# Minibinder design against UPF0260 protein DSM104635_02575

The target was UPF0260 protein DSM104635_02575, from Pseudomonadota.

Target sequence: MTKTTLLDYQNSRRKRDATADAAPLEPGYWRRKTLTQMNEREWEALCDRCSKCCVISIEDTDTNVLYLTDVSCKLFDTKTCGCSDYANRKQYVPDCVKLTPKNVPKLDWLPRTCAYRLVAEGKDLYWWHPLISGDPETVHTSNASVRDKTRPEGRLKMAGLIKRITKWPDPMERPPSKPRRKRERR

Starting binder sequence: WFFSSGNRYFLPPFDLSFEELERLAREFFGEEKLEEIRRIEDPVDRYLAKKENMPEFVAAVKELLARQ

Structure prediction before any mutation:
């Protein structure tokens, strides 16, 4: 190997490291910025990945009560808790909504715990949000997400969907610390 | 179509199929109004248009059923 080759490798690594280490988000930026003031990285990081918006919901038009089901959008992958083809999702689901600063305040079907809704309402994020906990798994381990708990829509009709109505938890209170003592007995 | 938007369904408080509900919606709103809503490009604006018109539709069907 020559010195030039080593330098080329180091330069490539630095460019990749700079991109991979792209400036960390400012701590607490969601408390200081409106949704319209956020850049793409801040916007994408704000999503808690709970995916409650990807399950089928039923609104009673008389009471306006919103019922969630455990039946997911056909593109939803319940193991990853994400869309299987996010880039092309509108080809498959033309009514799929991309959340924007303008449309978030208009949507009454966003979950109570949705980070975009919370920020639009001037509220802070919950303890399990990855920006608060520092851990992308806390949305799942707190039971705030639908990961591994959904089935795809298939050909279900409304009667079948009503039978799949599911109460999803909204874990608002921080759980207690680890038990003071775990009894170790055989 | 009128009673759904992506993952979201509107369920009126009637023991009627979606086919019957859509027929009643065509009678109540007229084809021109429903086509106006269908042509809305933005999916959020289309959803809101459906939601905004739902209370008067529900009230009209309640009156119709009460006369029977």
């Amino acid at each position: 190997m020559t010195k030039t080759t080593l330098l080329d490798y180091q330069n490539s690594r630095r460019k990749r490291d700079a991109t991979a280490d792209a400036a960390p988000l400012e701590p607490g930026y969601w408390r200081r910025k409106t949704l319209t003031q956020m850049n793409e990285r801040e916007w994408e990081a704000l999503c808690d990945r709970c995916s409650k918006c990807c399950v089928i919901s039923i609104e009673d038009t008389d009471t306006n009560v919103l019922y969630l089901t455990d039946v997911s959008c056909k593109l939803f992958d319940t193991k990853t808790c994400g869309c299987s083809d996010y880039a092309n999702r509108k080809q498959y689901v033309p009514d799929c909504v991309k959340l924007t600063p303008k449309n978030v305040p208009k949507l009454d079907w966003l979950p109570r715990t949705c980070a975009y809704r919370l920020v639009a309402e001037g509220k802070d994020l919950y303890w399990w949000h990855p920006l608060i906990s520092g851990d992308p798994e806390t949305v799942h381990t707190s039971n705030a997400s639908v990961r591994d708990k959904t089935r795809p829509e298939g050909r279900l009709k409304m009667a079948g969907l009503i039978k799949r109505i599911t109460k999803w938890p909204d874990p608002m209170e921080r759980p207690p610390s680890k038990p003071r003592r775990k009894r170790e007995r055989r | 179509w009128f009673f759904s938007s992506g993952n979201r369904y509107f369920l009126p408080p009637f023991d009627l199929s979606f086919e019957e509900l859509e027929r009643l919606a065509r009678e109540f709103f007229g084809e021109e109004k429903l086509e106006e809503i269908r042509r809305i490009e933005d999916p959020v604006d289309r959803y809101l248009a459906k939601k905004e018109n739902m209370p008067e539709f529900v009230a009209a069907v309640k009156e119709l059923l009460a006369r029977q």

All structures here were predicted, and every outcome was computed from the modelled interface rather than measured.

Step 1. The binder substitutions Pro12Ile and Lys51Pro were predicted to be very harmful relative to the starting design, which was kept. Pro12, in the loop after the binder's strand, had only grazed target Thr61, whereas Lys51, in the third helix, had formed salt bridges with target Glu59 and Asp108. The variant could not be placed reliably on the target. Proline removes the positive charge and tends to disrupt a helix, which makes position 51 the likelier cause, although the substitutions were not tested separately.

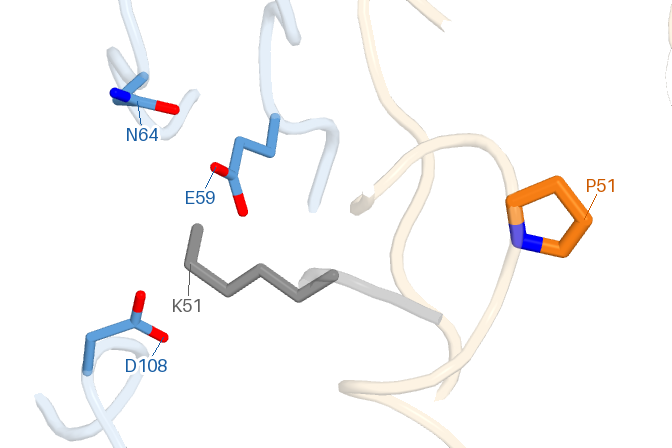
Lys51Pro near target Glu59, Asn64 and Asp108, with the variant laid onto the earlier design's pose, the old side chain in gray, the new one in orange and target residues in blue. Each close-up shows one of several predicted models, with close polar atoms joined by dashes; the description keeps to bonds found in a majority of the models.

Step 2. Pro12Thr and Pro13His, both in that same loop, were together predicted to be neutral and were not carried forward. Thr12 brushed target Thr61 as lightly as the proline had. Pro13 had rested against target Asp62, while His13 lay against target Asp60 and hydrogen-bonded to it. The loop thus appeared to accept polar replacements for its prolines, but the new hydrogen bond brought no net gain.

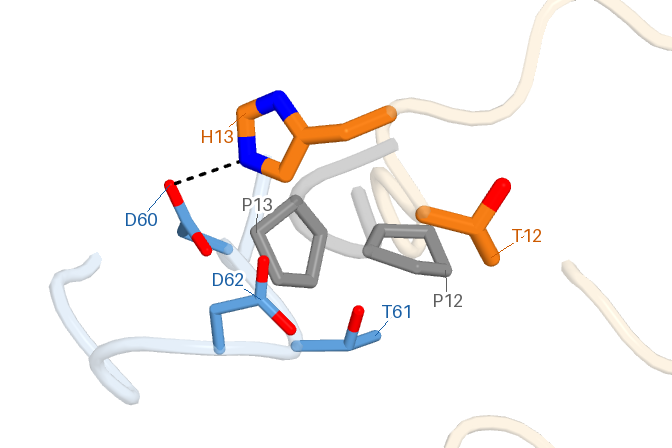
Pro12Thr and Pro13His beside target Asp60, Thr61 and Asp62.

Step 3. With Ser4Arg and Tyr9Ile, the binder ranked better and became the best design so far. Ser4, in the N-terminal loop, had no steady partner, but Arg4 reached target Glu153 and formed a salt bridge. On the strand, Tyr9 had covered target Ile56, Ile58, Met158 and Leu161. The smaller Ile9 touched only Ile56 and Met158, while keeping the backbone hydrogen bonds to target Ser57 and Glu59. Next to it, binder Arg8 gained hydrogen bonds to target Ser57 and the Val55 backbone. The added charge pair may have helped, as may isoleucine's preference for strands, but neither substitution can be credited alone.

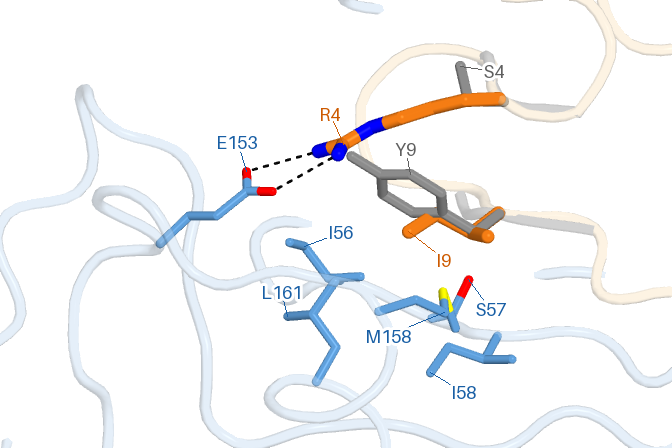
Ser4Arg and Tyr9Ile with target Ile56, Ser57, Ile58, Glu153, Met158 and Leu161.

Step 4. Arg8Ala combined with Phe18Gln was predicted to be deleterious, so the step 3 design stayed. From the strand, Arg8 had hydrogen-bonded to target Ser57 and the backbone of Cys53 and Val55, and had lain against target Trp109. Alanine made only faint contact with Ser57 and Trp109. In the first helix, Gln18 largely gave up the contact that Phe18 had made with target Met158. Binder Asn7 and Tyr47 also lost hydrogen bonds, to the target's Cys54 backbone and Asp108 respectively. Either the missing polar network or the weaker hydrophobic contact could account for the decline.

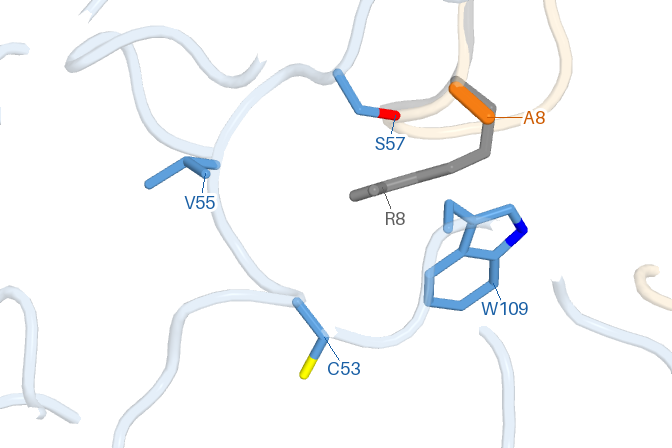
Arg8Ala with target Cys53, Val55, Ser57 and Trp109.

Step 5. Tyr47Phe and Lys62His, both in the third helix, were predicted to be harmless but brought no gain, and were set aside. Without the hydroxyl, Phe47 could not hydrogen-bond to target Asp108, though its ring still met target Trp109 and also touched Leu107. Binder His62 scarcely reached target Asp62, with which the lysine had formed a salt bridge. Neither polar contact seemed essential, and the ring at position 47 may matter more than its hydroxyl.

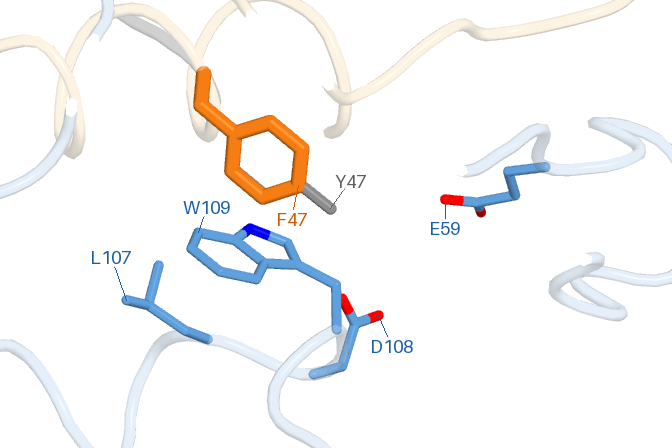
Tyr47Phe among target Glu59, Leu107, Asp108 and Trp109.

Step 6. The variant carrying Arg8Thr and Lys62Pro was less likely to bind, by the model, than the best design so far, and was dropped. Thr8 kept a hydrogen bond to target Ser57 but no longer reached the Cys53 and Val55 backbone or Trp109. Binder Pro62 lost the salt bridge to target Asp62. Since losing that bridge had been tolerated in step 5, the more plausible causes were the shorter side chain at position 8 and a proline in the helix. Binder Asn7 and Tyr47 lost the same hydrogen bonds as in step 4, suggesting that Arg8 helped to organize the surrounding interface.

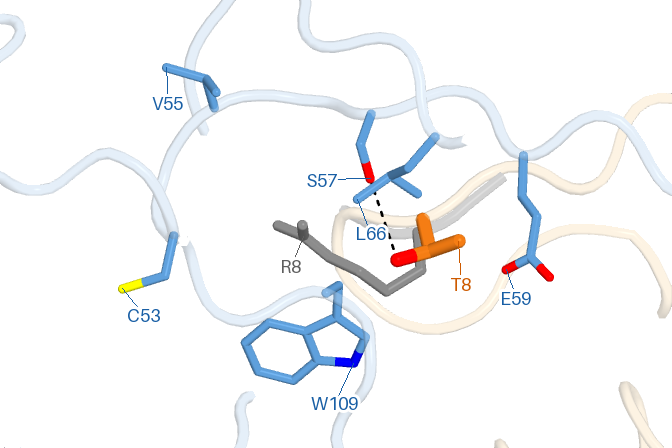
Arg8Thr with target Cys53, Val55, Ser57, Glu59, Leu66 and Trp109.

Step 7. Gly6Asn together with Ile9Lys ranked worse and was not kept. In the N-terminal loop, Asn6 retained the glycine's backbone hydrogen bond to target Asp95 and added side-chain contact with it. Lys9 preserved the strand pairing and lay along target Ile56, Met158 and Leu161, but this put a charge on a hydrophobic patch, where shedding water is costly. Binder Asn7 and Arg8 also lost hydrogen bonds to the target backbone at Cys54 and Val55 respectively. The misplaced charge or a shift in the loop may have been responsible.

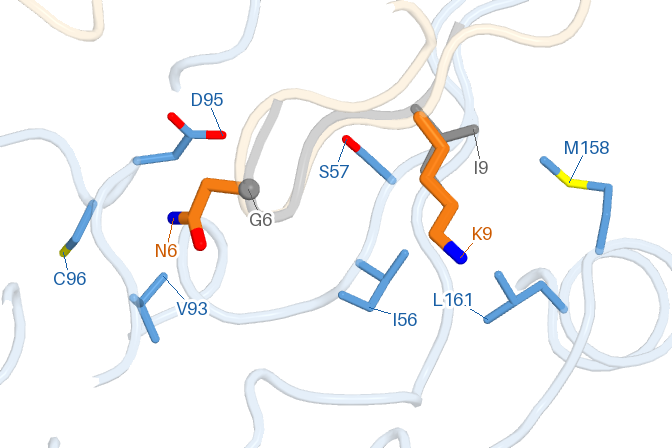
Gly6Asn and Ile9Lys with target Ile56, Ser57, Val93, Asp95, Cys96, Met158 and Leu161.

Step 8. Ser5Lys and Pro12Met were predicted to be strongly deleterious, and the step 3 design again stayed. Both loop residues had been at the margin of the interface, with Ser5 just touching target Asp95 and Pro12 just touching target Thr61. The model found no dependable arrangement for the new complex. Such light contacts do not explain so large a loss, and a lysine near an aspartate might even have looked attractive.

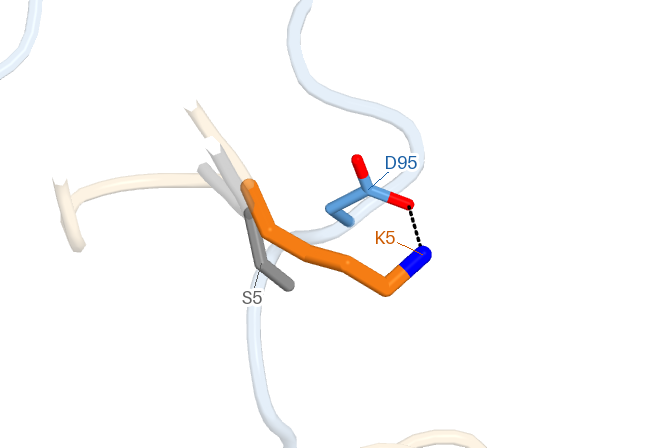
Ser5Lys beside target Asp95.

Step 9. Phe18Met with Arg46Gln ranked about level with the best design so far and was not adopted. Met18 maintained the contact with target Met158, so a flexible hydrophobic side chain could apparently stand in for the ring. In the third helix, Gln46 lost the arginine's salt bridge to target Asp95 and found no other steady partner. That bridge appeared dispensable in this pairing.

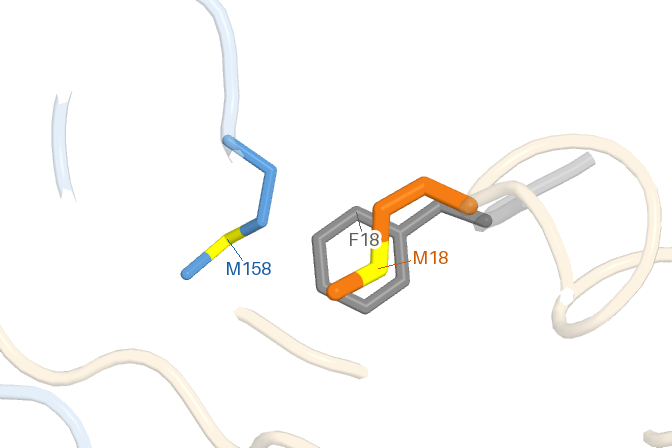
Phe18Met next to target Met158.

Step 10. Arg4Met and Lys51Glu were predicted to be harmful, and both were discarded. Met4 lost the salt bridge to target Glu153 and only skimmed target Asp95. Glu51 put a negative charge close to target Glu59 and Asp108, where the lysine had formed salt bridges. Repulsion at position 51 is a natural explanation, but the loss of Arg4 may have contributed too.

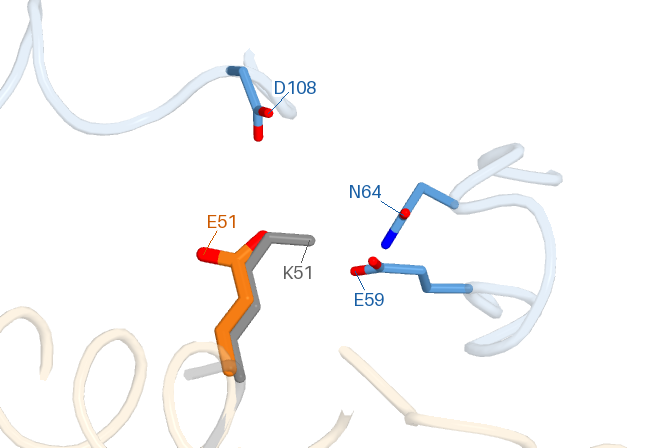
Lys51Glu facing target Glu59, Asn64 and Asp108.

Step 11. Pro43Ala and Lys62Arg were predicted to be beneficial, and this variant replaced the step 3 design as the best design so far. Near the start of the third helix, Ala43 sat against target Asp95 as the proline had. Binder Arg62 likewise kept the salt bridge to target Asp62. The differences lay elsewhere: binder Tyr47 gained a hydrogen bond to target Glu59 and contact with Leu107, while binder Asn7 lost touch with target Val55. The helix may have settled more favorably, but the contacts do not show which substitution mattered.

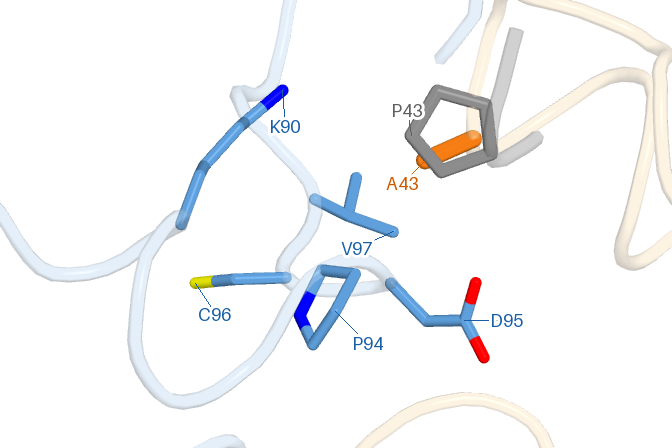
Pro43Ala with target Lys90, Pro94, Asp95, Cys96 and Val97.

Step 12. Adding Pro12Tyr and Leu48Ile gave a design that ranked worse, so the step 11 design was retained. Tyr12 made fuller contact with target Thr61 than the proline had, and Ile48, in the third helix, stayed against target Lys106. Binder Asp45 gained a salt bridge to that lysine, but binder Gly6 lost its backbone hydrogen bond to target Asp95. These changes do not clearly explain the result. Isoleucine suits a helix less well than leucine, and a large hydrophobic residue at position 12 had also featured in the setbacks of steps 1 and 8.

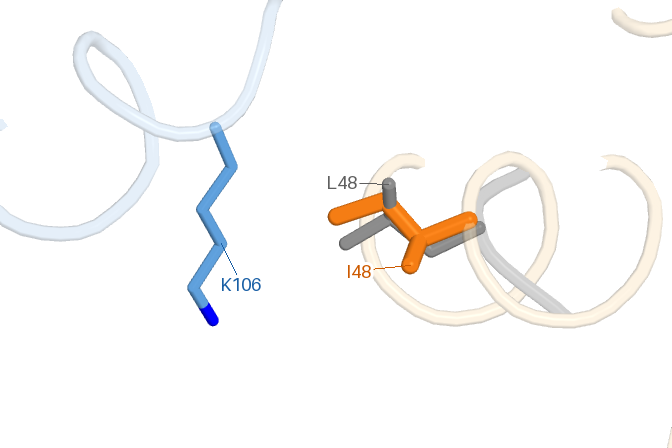
Leu48Ile beside target Lys106.

Step 13. Val44Ile and Arg46Asn, both early in the third helix, made the binder far less likely to bind, by the model, and were rejected. Val44 had nestled among target Val97, Asn103 and Leu107. Arg46 had formed a salt bridge with target Asp95 and a hydrogen bond to the Pro94 backbone. No reliable complex was predicted for the variant. Because glutamine had been tolerated at position 46, loss of the charge alone seems an insufficient explanation. Isoleucine may have crowded a snug site, or asparagine may have weakened the helix.

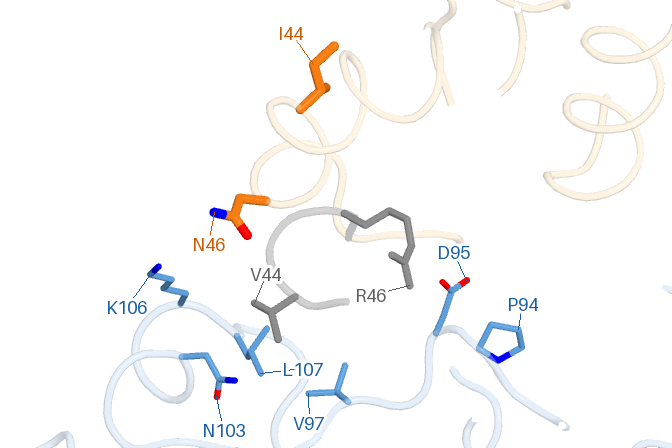
Val44Ile and Arg46Asn, laid onto the earlier design's pose, with target Pro94, Asp95, Val97, Asn103, Lys106 and Leu107.

Step 14. Asn53Ala and Pro55Ala were predicted to be deleterious and were not carried forward. Neither position, both in the third helix, had a steady target contact before or after. Small shifts appeared elsewhere: binder Asn7 traded target Ile56 for Val55, binder Val44 gained target Lys106, and binder Tyr47 lost target Leu107. The effect was presumably indirect, perhaps through the shape of the helix.

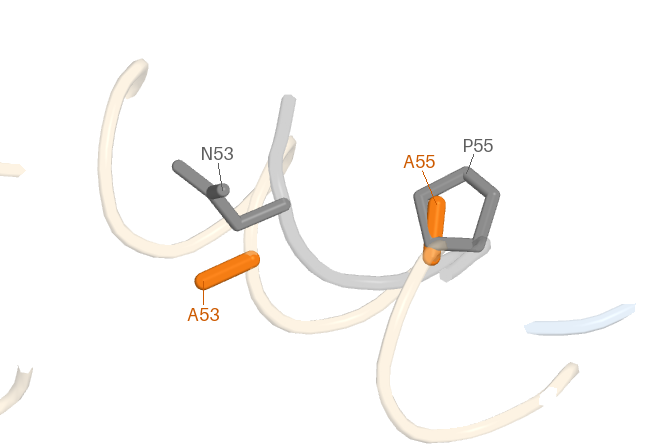
Asn53Ala and Pro55Ala, with no target residue close enough to be drawn.

Step 15. Gly6Arg with Arg8Trp ranked far worse, leaving the step 11 design in place. Gly6 had hydrogen-bonded through its backbone to target Asp95, and Arg8 had engaged target Ser57, Trp109 and the Cys53 backbone. The variant's position on the target was too uncertain to read new contacts from. Tryptophan lacks arginine's charge and flexible array of hydrogen-bond donors, and a long side chain at position 6 may not have fitted the loop.

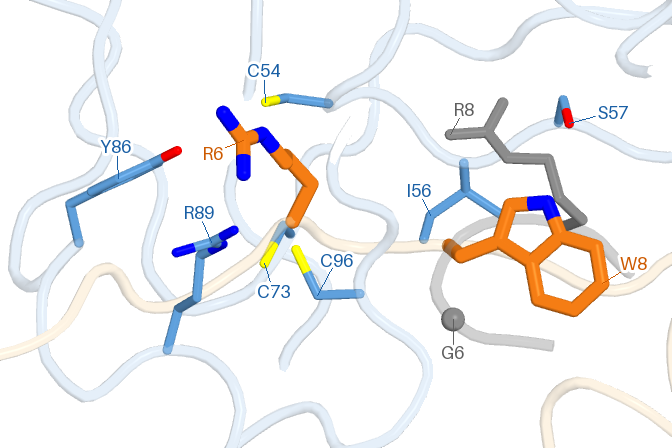
Gly6Arg and Arg8Trp, laid onto the earlier design's pose, with target Cys54, Ile56, Ser57, Cys73, Tyr86, Arg89 and Cys96.

Step 16. Met54Val and Pro55Ala were predicted to be very harmful and were not kept. In the third helix, Val54 still touched target Thr61, as the methionine had, and position 55 again had no steady partner. Farther away, binder Arg8 and Tyr47 lost their hydrogen bonds to target Ser57 and Glu59 respectively, and binder Val44 lost contact with target Val97. Pro55Ala was shared with step 14, so the proline may help to shape the helix. The larger loss here could reflect the short, branched valine, though neither substitution was tested alone.

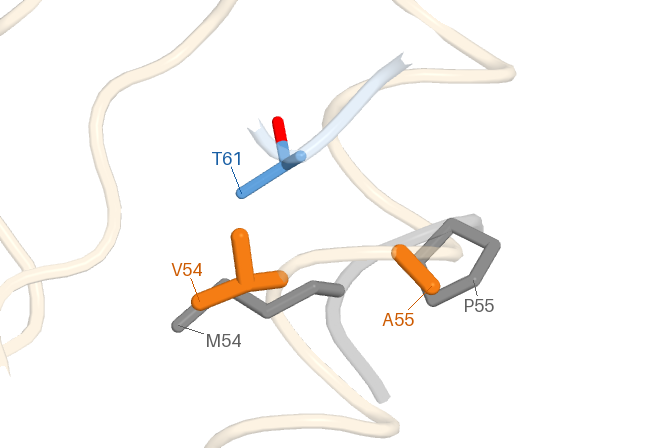
Met54Val and Pro55Ala near target Thr61.

The best design overall was that of step 11, carrying Ser4Arg, Tyr9Ile, Pro43Ala and Lys62Arg. It ranked far better than the starting design, and its interface was predicted with confidence.

Final binder sequence: WFFRSGNRIFLPPFDLSFEELERLAREFFGEEKLEEIRRIEDAVDRYLAKKENMPEFVAAVRELLARQ

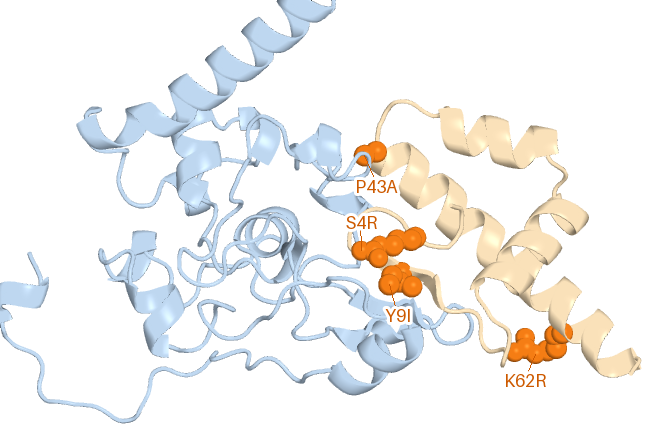
The whole final complex, with the target in pale blue, the binder in pale orange and the side chains that differ from the start as orange spheres.

For this target, the predictions favor a binder whose residues 7 to 11 pair through the backbone with target Ser57, Glu59 and Thr61. Hydrophobic side chains at binder positions 9, 11 and 18 suit the patch formed by target Ile56, Ile58 and Met158. Arginine is preferred at position 8, where it reaches target Cys53, Ser57 and Trp109. From the third helix, the predictions favor valine at 44 against target Val97 and Leu107, an aromatic ring at 47 against Trp109, and lysine at 51 between Glu59 and Asp108. Arginines at binder positions 4 and 62, facing target Glu153 and Asp62, each belonged to an improved pair, although the salt bridges from positions 46 and 62 could be lost without a net penalty.

Every substitution was tested in a pair, so the cautions are inferences. The predictions disfavor replacing Arg8, putting a charge at position 9 or an acid at 51, and placing large hydrophobic residues at 12. They also argue against enlarging Gly6 or Val44, adding prolines within the third helix, and removing Pro55, even though it makes no steady contact with the target.